Student: How does a binder grip a site where oily side chains sit among charged ones? The target is a bacterial DUF86 domain-containing protein, and the binder is a nanobody.

Target sequence: MRLETRKLLEDMRQACALVHGFTAGKTLADYQADALLRSGVERQFEIIGKALGRLLRTDPQTAAQISQYRRIISFRNVLIHGYDVVEDEVVWDVVQRDLPVLHREVEAFLALP

Starting nanobody: QVQLVETGGGLVQAGGSLRLSCATSGFDFYFSTLGWYRQAPGKERELVASISLGGKTKYADSVKGRFTISRDNAKNTISLEMNSLKPDDTAVYYCNIKNFDEDVEENWGQGTQVTVSS

Predicted structure:
């Protein structure tokens, strides 16, 4: 594995772990009521999307094996460019459904030599 | 390339029903805002219905209770179920998407004619 690829995957793993920690034991209602929590989660997804975008440019074969990479990049772009239309329920759904898949795939890559 | 292809238009009697469909490709459908617009001859294009990223719907007052917008994220399609059609619903119907890949980008289909006869 290239050193730059490993670094990008490690950055994504750390961001996934932070989102899990931020949201552990919380509900959608908790998320909607806590602006600090929302800001922290959104920031970590911006990091994930930026790292994945860079991975796509520098190691496209590895990026293509991340099953939902286009969706994750598009989600990050909504957070940046579509700020006024992003809904808390959509962010929460990504946290609950898509993030665990990404986290497992990133861990699997980092387990390789 | 973003592509939007409307189908399901046609001629129908007043009180009838039609279902419009818009097949899409070339963008991330899930994270897009989707809508149907219509334009009658000599009039401005107007919003008929929209559906947000989270599935929240909005309707023009003139179609509330008669039209239903939906999205199928598995098939990358948007639909407009039109019931109790009136001659005033006669227009070219356009599907519309807003995506955020580089910045806010808006794309339109070619349109499909709906004609409601009395």
């Amino acid at each position: 594995m290239r050193l730059e690829t490993r670094k990008l995957l490690e950055d994504m793993r750390q961001a996934c772990a932070l989102v899990h920690g931020f949201t552990a034991g919380k509900t959608l209602a908790d998320y909607q009521a806590d602006a600090l929590l929302r800001s922290g989660v959104e920031r970590q997804f911006e990091i994930i999307g930026k790292a994945l975008g860079r991975l796509l440019r520098t190691d496209p074969q590895t990026a293509a094996q991340i099953s939902q990479y286009r969706r994750i990049i598009s989600f990050r772009n909504v957070l940046i460019h579509g700020y006024d239309v992003v809904e808390d329920e959509v962010v929460w759904d990504v946290v609950q459904r898509d993030l665990p898949v990404l986290h497992r795939e990133v861990e699997a890559f980092l387990a390789l030599p | 390339q973003v592509q939007l292809v409307e189908t399901g238009g046609g001629l129908v009697q007043a009180g009838g029903s039609l279902r419009l469909s818009c097949a899409t490709s070339g963008f991330d459908f899930y994270f897009s805002t989707l809508g149907w617009y219509r334009q009658a001859p000599g009039k401005e294009r107007e919003l008929v219905a929209s559906i947000s990223l989270g599935g929240k719907t909005k309707y023009a007052d003139s179609v509330k209770g008669r039209f239903t917008i939906s999205r199928d994220n598995a098939k990358n399609t948007i639909s407009l179920e039109m019931n109790s059609l009136k001659p005033d619903d006669t227009a070219v119907y356009y599907c519309n998407i807003k995506n955020f890949d580089e910045d806010v980008e808006e794309n339109w289909g070619q349109g499909t004619q709906v004609t409601v006869s009395s």

Tutor: It has to cover the oily patches without stranding charges away from water. Here the target's Phe75, Val78, Val85, Val90 and Val94 share a mostly helical surface with Arg71, His81, Glu87, Glu89 and Asp93. Numbering is sequential along each chain, with no antibody scheme. Every structure and binding effect we discuss is computed, not measured. Each mutant is built on, and compared with, the best design so far, called the reference.

Student: In the binder's CDR2, Leu53 rests against the target's Val78. What does L53M do?

Tutor: Computed binding goes up, and this mutant becomes the reference. Met53 touches the same valine. Its flexible, unbranched chain may fit better, though the contacts alone don't explain the gain.

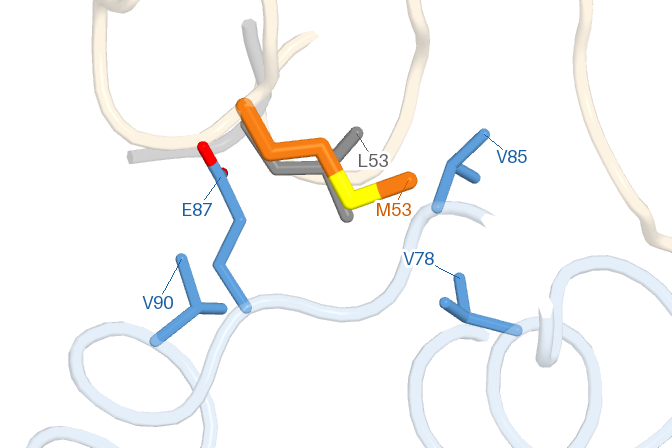
L53M near the target's Val78, Val85, Glu87 and Val90, with the old side chain gray, the new one orange and target residues blue. The close-ups each come from a single predicted structure, whose polar contacts are dashed; a bond that most other predictions lack is treated as absent in the text.

Student: Phe100 in CDR3 lies across the target's Asn77, Val78, His81, Gly82 and Val85. What about F100K?

Tutor: Computed binding goes down sharply, and the binder can't be placed reliably. Lysine probably serves this largely uncharged patch poorly, bringing a charge and no flat face.

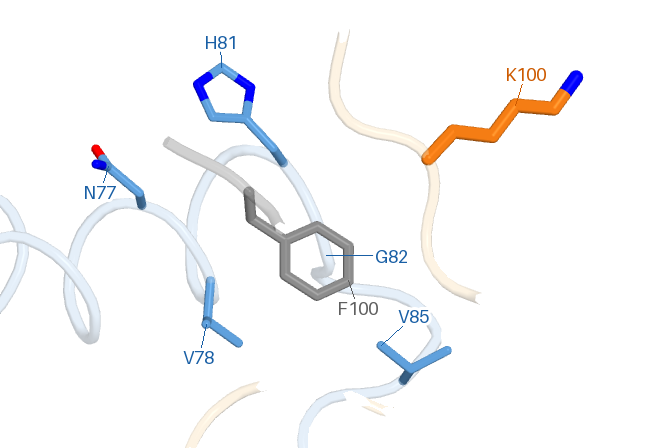
F100K, laid onto the earlier pose, with the target's Asn77, Val78, His81, Gly82 and Val85.

Student: And F31P in CDR1? The binder's Phe31 meets the target's Arg71, Ser74, Phe75, Val78, Val90 and Val94.

Tutor: It takes computed binding far down, leaving no trustworthy pose. Proline has little reach and restricts the backbone, so it may both uncover the patch and distort the loop.

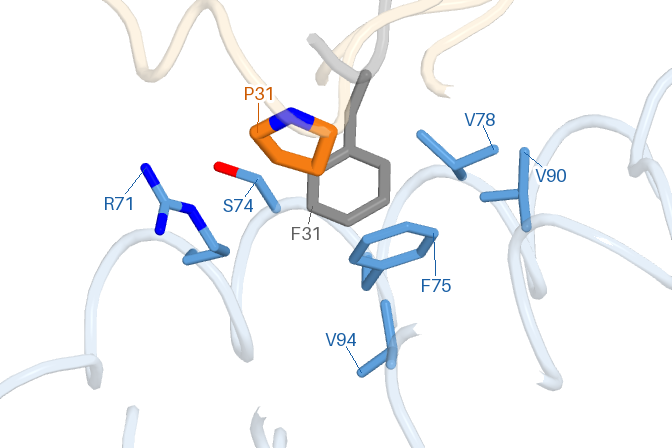
F31P with the target's Arg71, Ser74, Phe75, Val78, Val90 and Val94.

Student: Asp103 in CDR3 only grazes the target's His81. Does D103H matter?

Tutor: Computed binding stays about level, so the reference stands. His103 finds no lasting partner on the target, which suggests this side chain sits at the margin.

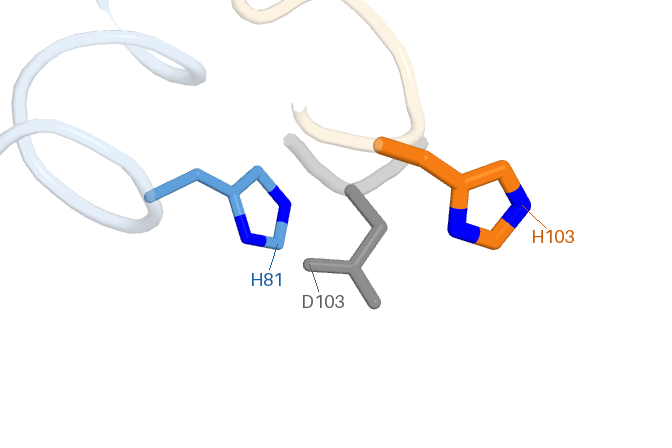
D103H beside the target's His81.

Student: What about S52Y+D103L? Besides that marginal aspartate, it replaces CDR2's Ser52, which hydrogen-bonds to the target's Glu87.

Tutor: Down goes computed binding, and the pose is uncertain. Tyrosine may be too long to put its hydroxyl where serine's sits, but the two replacements can't be judged separately.

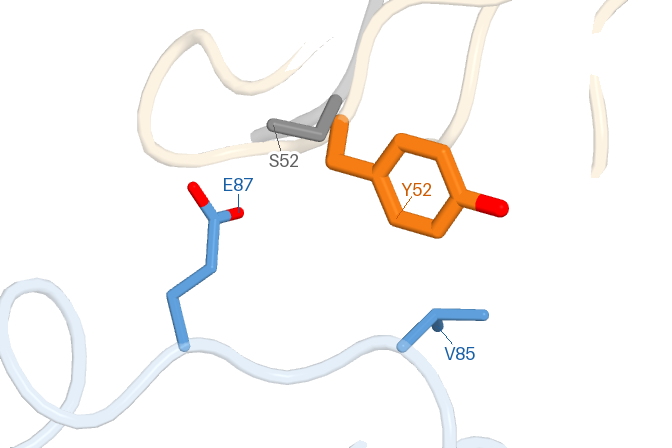
S52Y with the target's Val85 and Glu87.

Student: And D103A, trimming the binder side chain that skims the target's His81?

Tutor: There is no real change in computed binding, and Asp103 stays. Ala103 brushes His81 just as lightly, so the acidic group seems to contribute little.

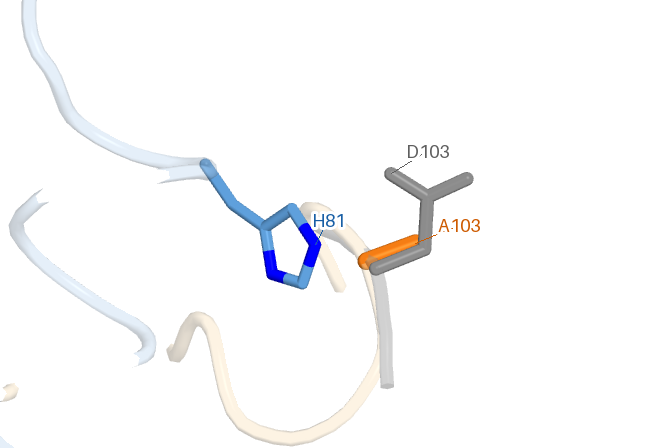
D103A beside the target's His81.

Student: Nearby, the binder's Asp101 lightly touches the target's Ser74, Asn77 and His81. How does D101Y fare?

Tutor: Computed binding goes down. Tyr101 makes a backbone hydrogen bond to Asn77, but its ring finds nothing to lie against. A compact polar residue probably suits this spot better.

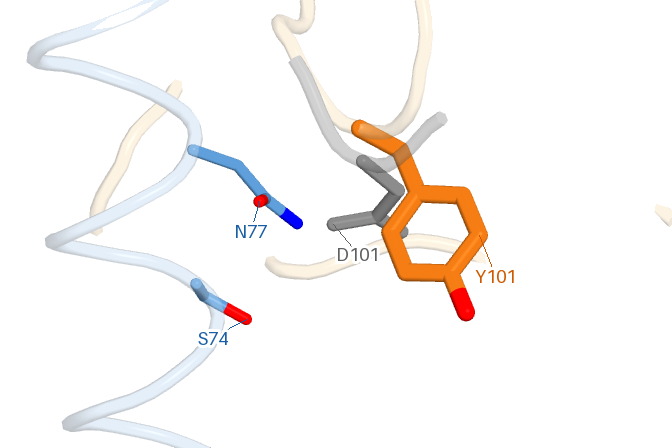
D101Y with the target's Ser74 and Asn77.

Student: F100L keeps the binder hydrophobic where Phe100 covers the target's Val78, His81 and their neighbors. What happens?

Tutor: Computed binding goes down steeply, with no dependable placement. Taken with the lysine, this suggests that the patch needs a broad aromatic face, beyond mere oiliness.

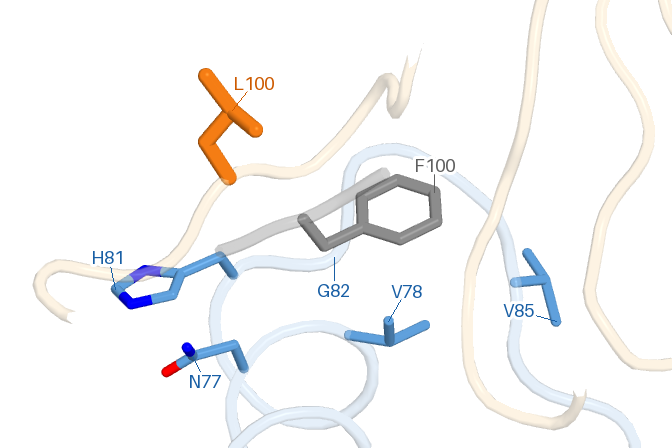
F100L with the target's Asn77, Val78, His81, Gly82 and Val85.

Student: Take G54N+D101Q. The backbone of CDR2's Gly54 hydrogen-bonds to the target's Glu87, while Asp101 has those light contacts around the target's Ser74.

Tutor: The pair sends computed binding down, and the pose is unresolved. Asparagine might crowd Glu87, or glutamine might be too long for its spot. Either could be responsible.

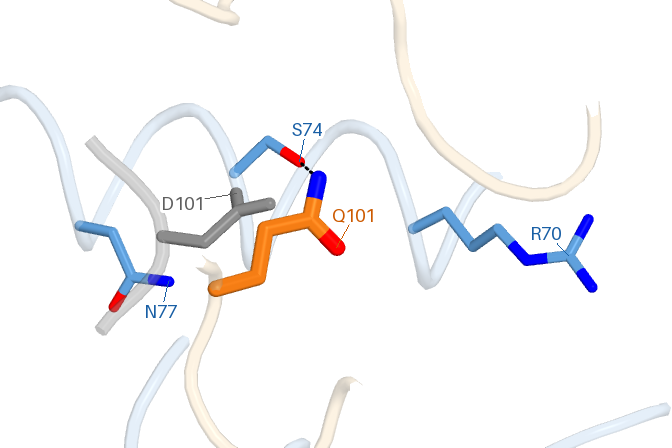
D101Q with the target's Arg70, Ser74 and Asn77.

Student: Tyr30 in CDR1 leans on the target's Arg71 and hydrogen-bonds to its Asp93. What does Y30F show?

Tutor: Computed binding holds roughly steady, and Tyr30 is retained. Phe30 still leans on Arg71, but the bond to Asp93 disappears, as does the contact between the binder's Phe31 and the target's Val90. The hydroxyl appears dispensable here.

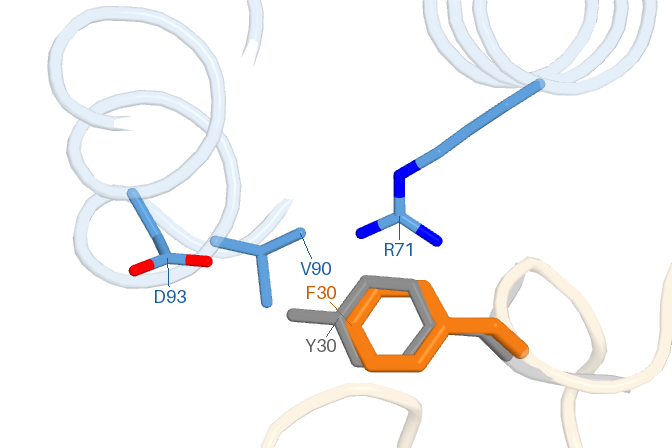
Y30F with the target's Arg71, Val90 and Asp93.

Student: F31W+F100T alters the binder's phenylalanines over the target's Phe75 and His81, respectively. What is the result?

Tutor: Computed binding goes a long way down, and no credible pose emerges. Losing the ring at position 100 could be enough, judging by leucine and lysine, so this says little about Trp31.

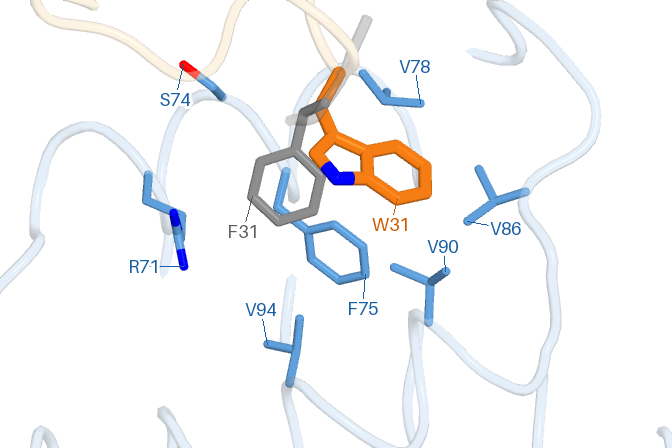
F31W with the target's Arg71, Ser74, Phe75, Val78, Val90 and Val94.

Student: What about G54A+F100W? The binder's Gly54 bonds to the target's Glu87, and Phe100 spans the target's patch from Asn77 to Val85.

Tutor: With these, computed binding goes up, and both enter the reference. Trp100 covers the same residues as phenylalanine. Ala54 keeps the backbone bond and also nestles against Glu87, while the binder's Met53 gains its own backbone bond to that glutamate. A wider ring and a snugger CDR2 are both plausible causes, and neither is isolated.

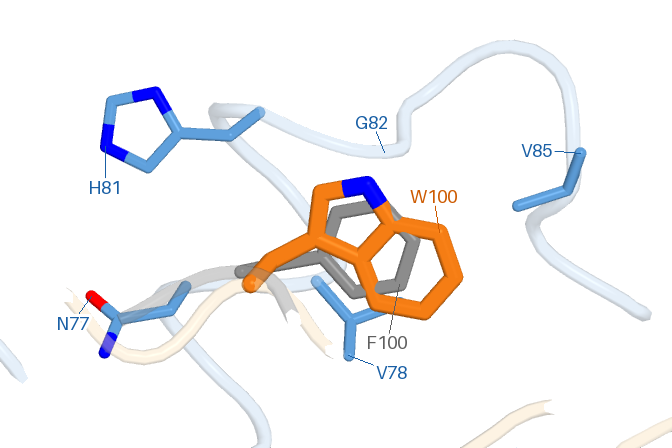
F100W with the target's Asn77, Val78, His81, Gly82 and Val85.

Student: In this reference, the binder's Asp101 sits against the target's Ser74 and hydrogen-bonds to it and to Asn77. And D101N?

Tutor: Computed binding is essentially unchanged, so aspartate remains. Asn101 keeps a backbone bond to Asn77 without the Ser74 contacts. Since tyrosine fares worse, size may matter more than charge.

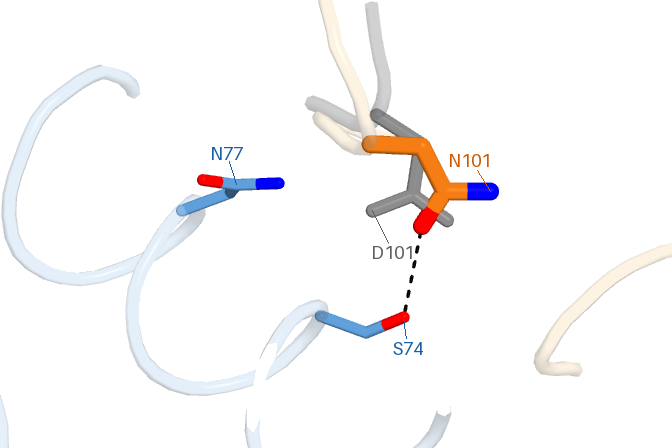
D101N with the target's Ser74 and Asn77.

Student: Consider F31L+K56R. The binder's Phe31 reaches from the target's Arg71 and Phe75 to the valines, and CDR2's Lys56 forms a salt bridge with the target's Glu89.

Tutor: Computed binding goes up, making this the reference. Leu31 retains Arg71, Ser74 and Phe75 but gives up the valines, and the binder's Asp28 shifts from Ser74 to Arg71. Arg56 bridges both Glu87 and Glu89. Its broad charged tip could explain the gain, though leucine's share is unknown.

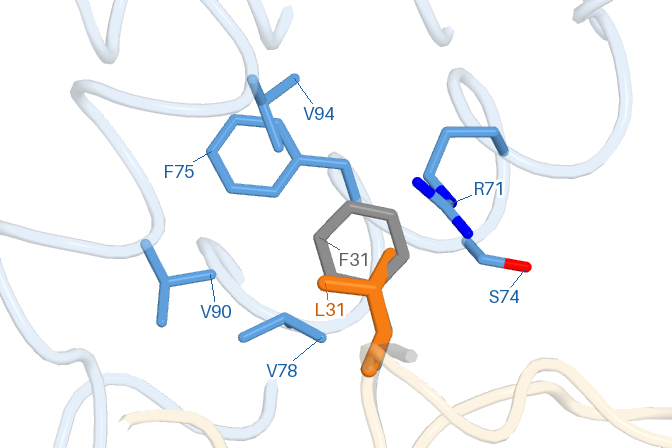
F31L with the target's Arg71, Ser74, Phe75, Val78, Val90 and Val94.

Student: CDR1's Asp28 now forms a salt bridge with the target's Arg71, and Tyr30 meets the target's Arg71, Val90 and Asp93. What does D28Q+Y30E do?

Tutor: It drives computed binding far down, and the placement becomes unreliable. Glutamine cannot form that salt bridge, while glutamate removes a ring and may repel Asp93. Either or both could hurt.

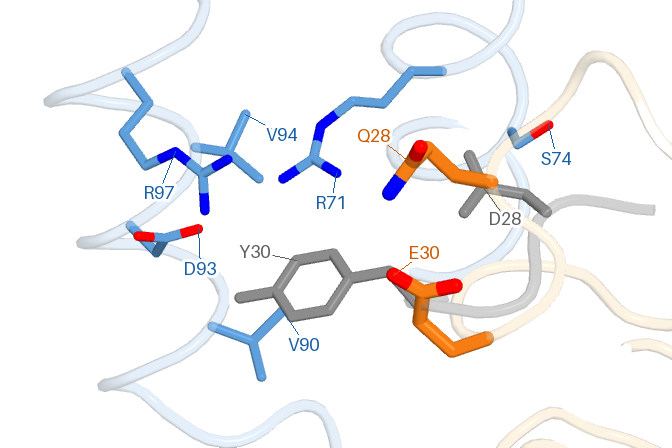
D28Q+Y30E with the target's Arg71, Ser74, Val90, Asp93, Val94 and Arg97.

Student: The binder's Asp103 has no persistent target contact in this reference. What about D103G?

Tutor: Computed binding goes up, and Gly103 joins the reference. It only brushes the target's Asn77, but other contacts shift. The binder's Trp100 gains a backbone bond to Asn77, its Thr33 meets the target's Val85, and its Met53 reaches the target's Val90. Asp101 loses its Ser74 contacts and a hydrogen bond to Asn77. Since alanine and histidine make little difference in an earlier reference, glycine's backbone freedom may be what lets CDR3 resettle.

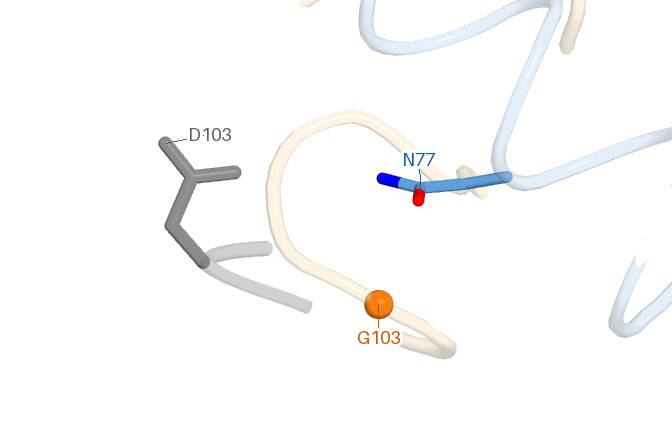
D103G near the target's Asn77, with the old binder laid onto the new pose.

Student: And Y30S+S52I? The binder's Tyr30 contacts the target's Arg71, Val90 and Asp93, and Ser52 bonds to the target's Glu87.

Tutor: Computed binding goes down heavily, with no convincing pose. Serine lacks the ring that phenylalanine preserves, and isoleucine offers Glu87 no hydroxyl. The blame can't be divided.

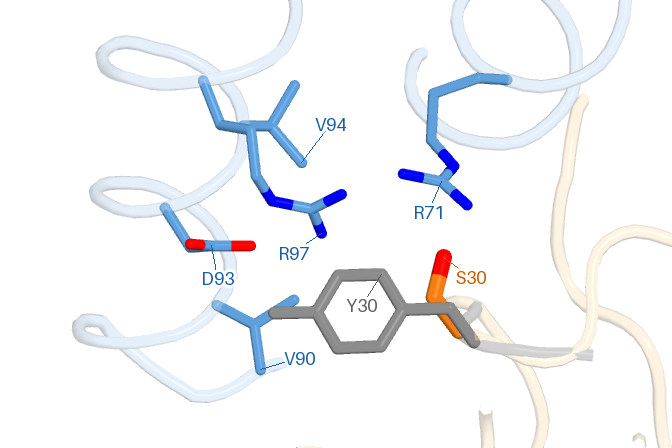
Y30S, laid onto the earlier pose, with the target's Arg71, Val90, Asp93, Val94 and Arg97.

Student: D28Y+L31D replaces the binder's salt bridge to the target's Arg71 and its leucine against the target's Arg71, Ser74 and Phe75. How does it fare?

Tutor: Again computed binding goes far down, and the binder's position is unclear. Burying aspartate beside Phe75 is probably costly, and tyrosine forfeits the salt bridge, but neither is tested alone.

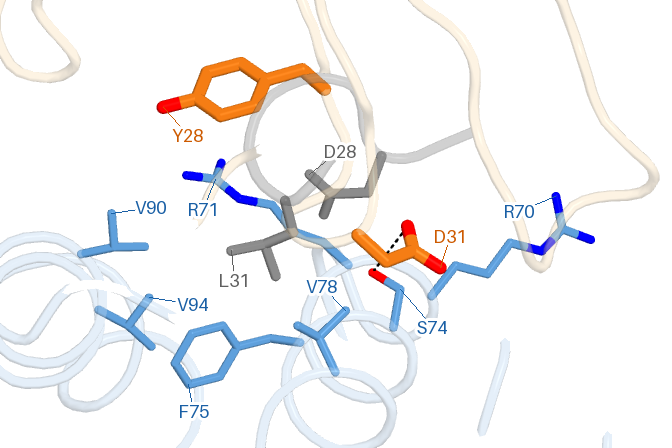
D28Y+L31D with the target's Arg70, Arg71, Ser74, Phe75, Val78, Val90 and Val94.

Student: The binder's Ala54 touches the target's Glu87 and bonds to it through the backbone. What happens with A54R?

Tutor: Computed binding goes down by a wide margin. Arg54 keeps the backbone bond and touches both Glu87 and Glu89, yet forms no salt bridge. The contacts don't explain so large a loss. Crowding, or repulsion from the binder's Arg56, is possible.

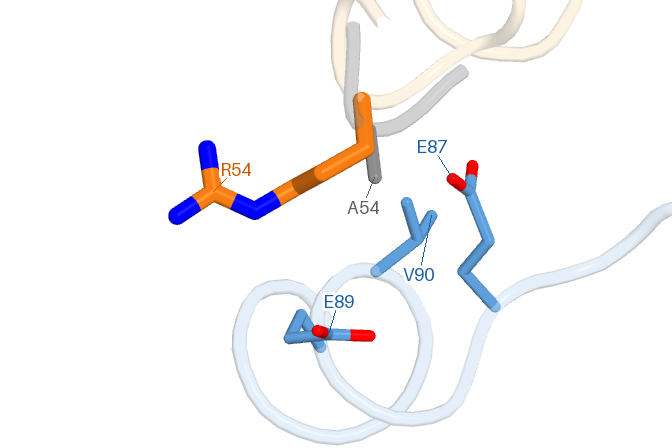
A54R with the target's Glu87, Glu89 and Val90.

Student: Which design comes out best overall?

Tutor: The one carrying F31L+L53M+G54A+K56R+F100W+D103G. Its computed binding is far above the start's, and its interface is predicted with confidence.

Final nanobody: QVQLVETGGGLVQAGGSLRLSCATSGFDFYLSTLGWYRQAPGKERELVASISMAGRTKYADSVKGRFTISRDNAKNTISLEMNSLKPDDTAVYYCNIKNWDEGVEENWGQGTQVTVSS

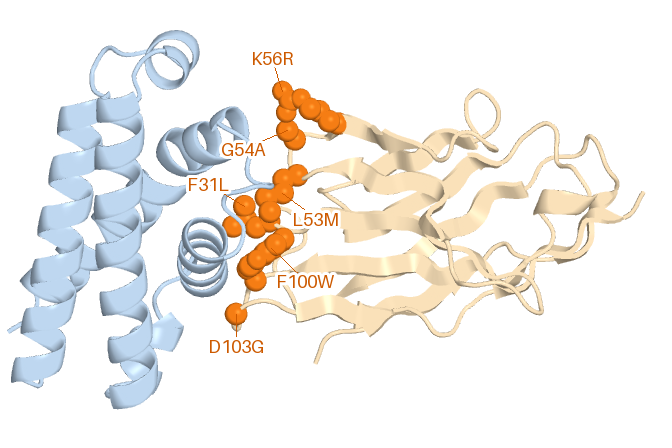
The whole final complex, with the target pale blue, the binder pale orange and side chains that differ from the start as orange spheres.

Student: So what does this target want from a binder?

Tutor: The predictions favor a broad aromatic ring at binder position 100, covering the target's Val78, His81, Gly82 and Val85. Behind it in CDR3, they favor a compact polar residue at 101, where the final aspartate pairs with the target's Arg70, and glycine at 103.

In CDR1, they favor leucine or phenylalanine at 31 against the target's Phe75. A ring at 30 and aspartate at 28 suit the target's Arg71, although their removal is tested only in pairs.

In CDR2, they favor methionine at 53 over the target's Val78 and Val90, a small residue at 54, and arginine at 56 between the target's Glu87 and Glu89. The cases for Arg56 and for keeping Ser52 also rest on paired replacements.

The things to avoid, by these predictions, are a nonaromatic residue at 100, proline at 31, bulk at 54 or 101, and probably any charge buried against the target's oily patches.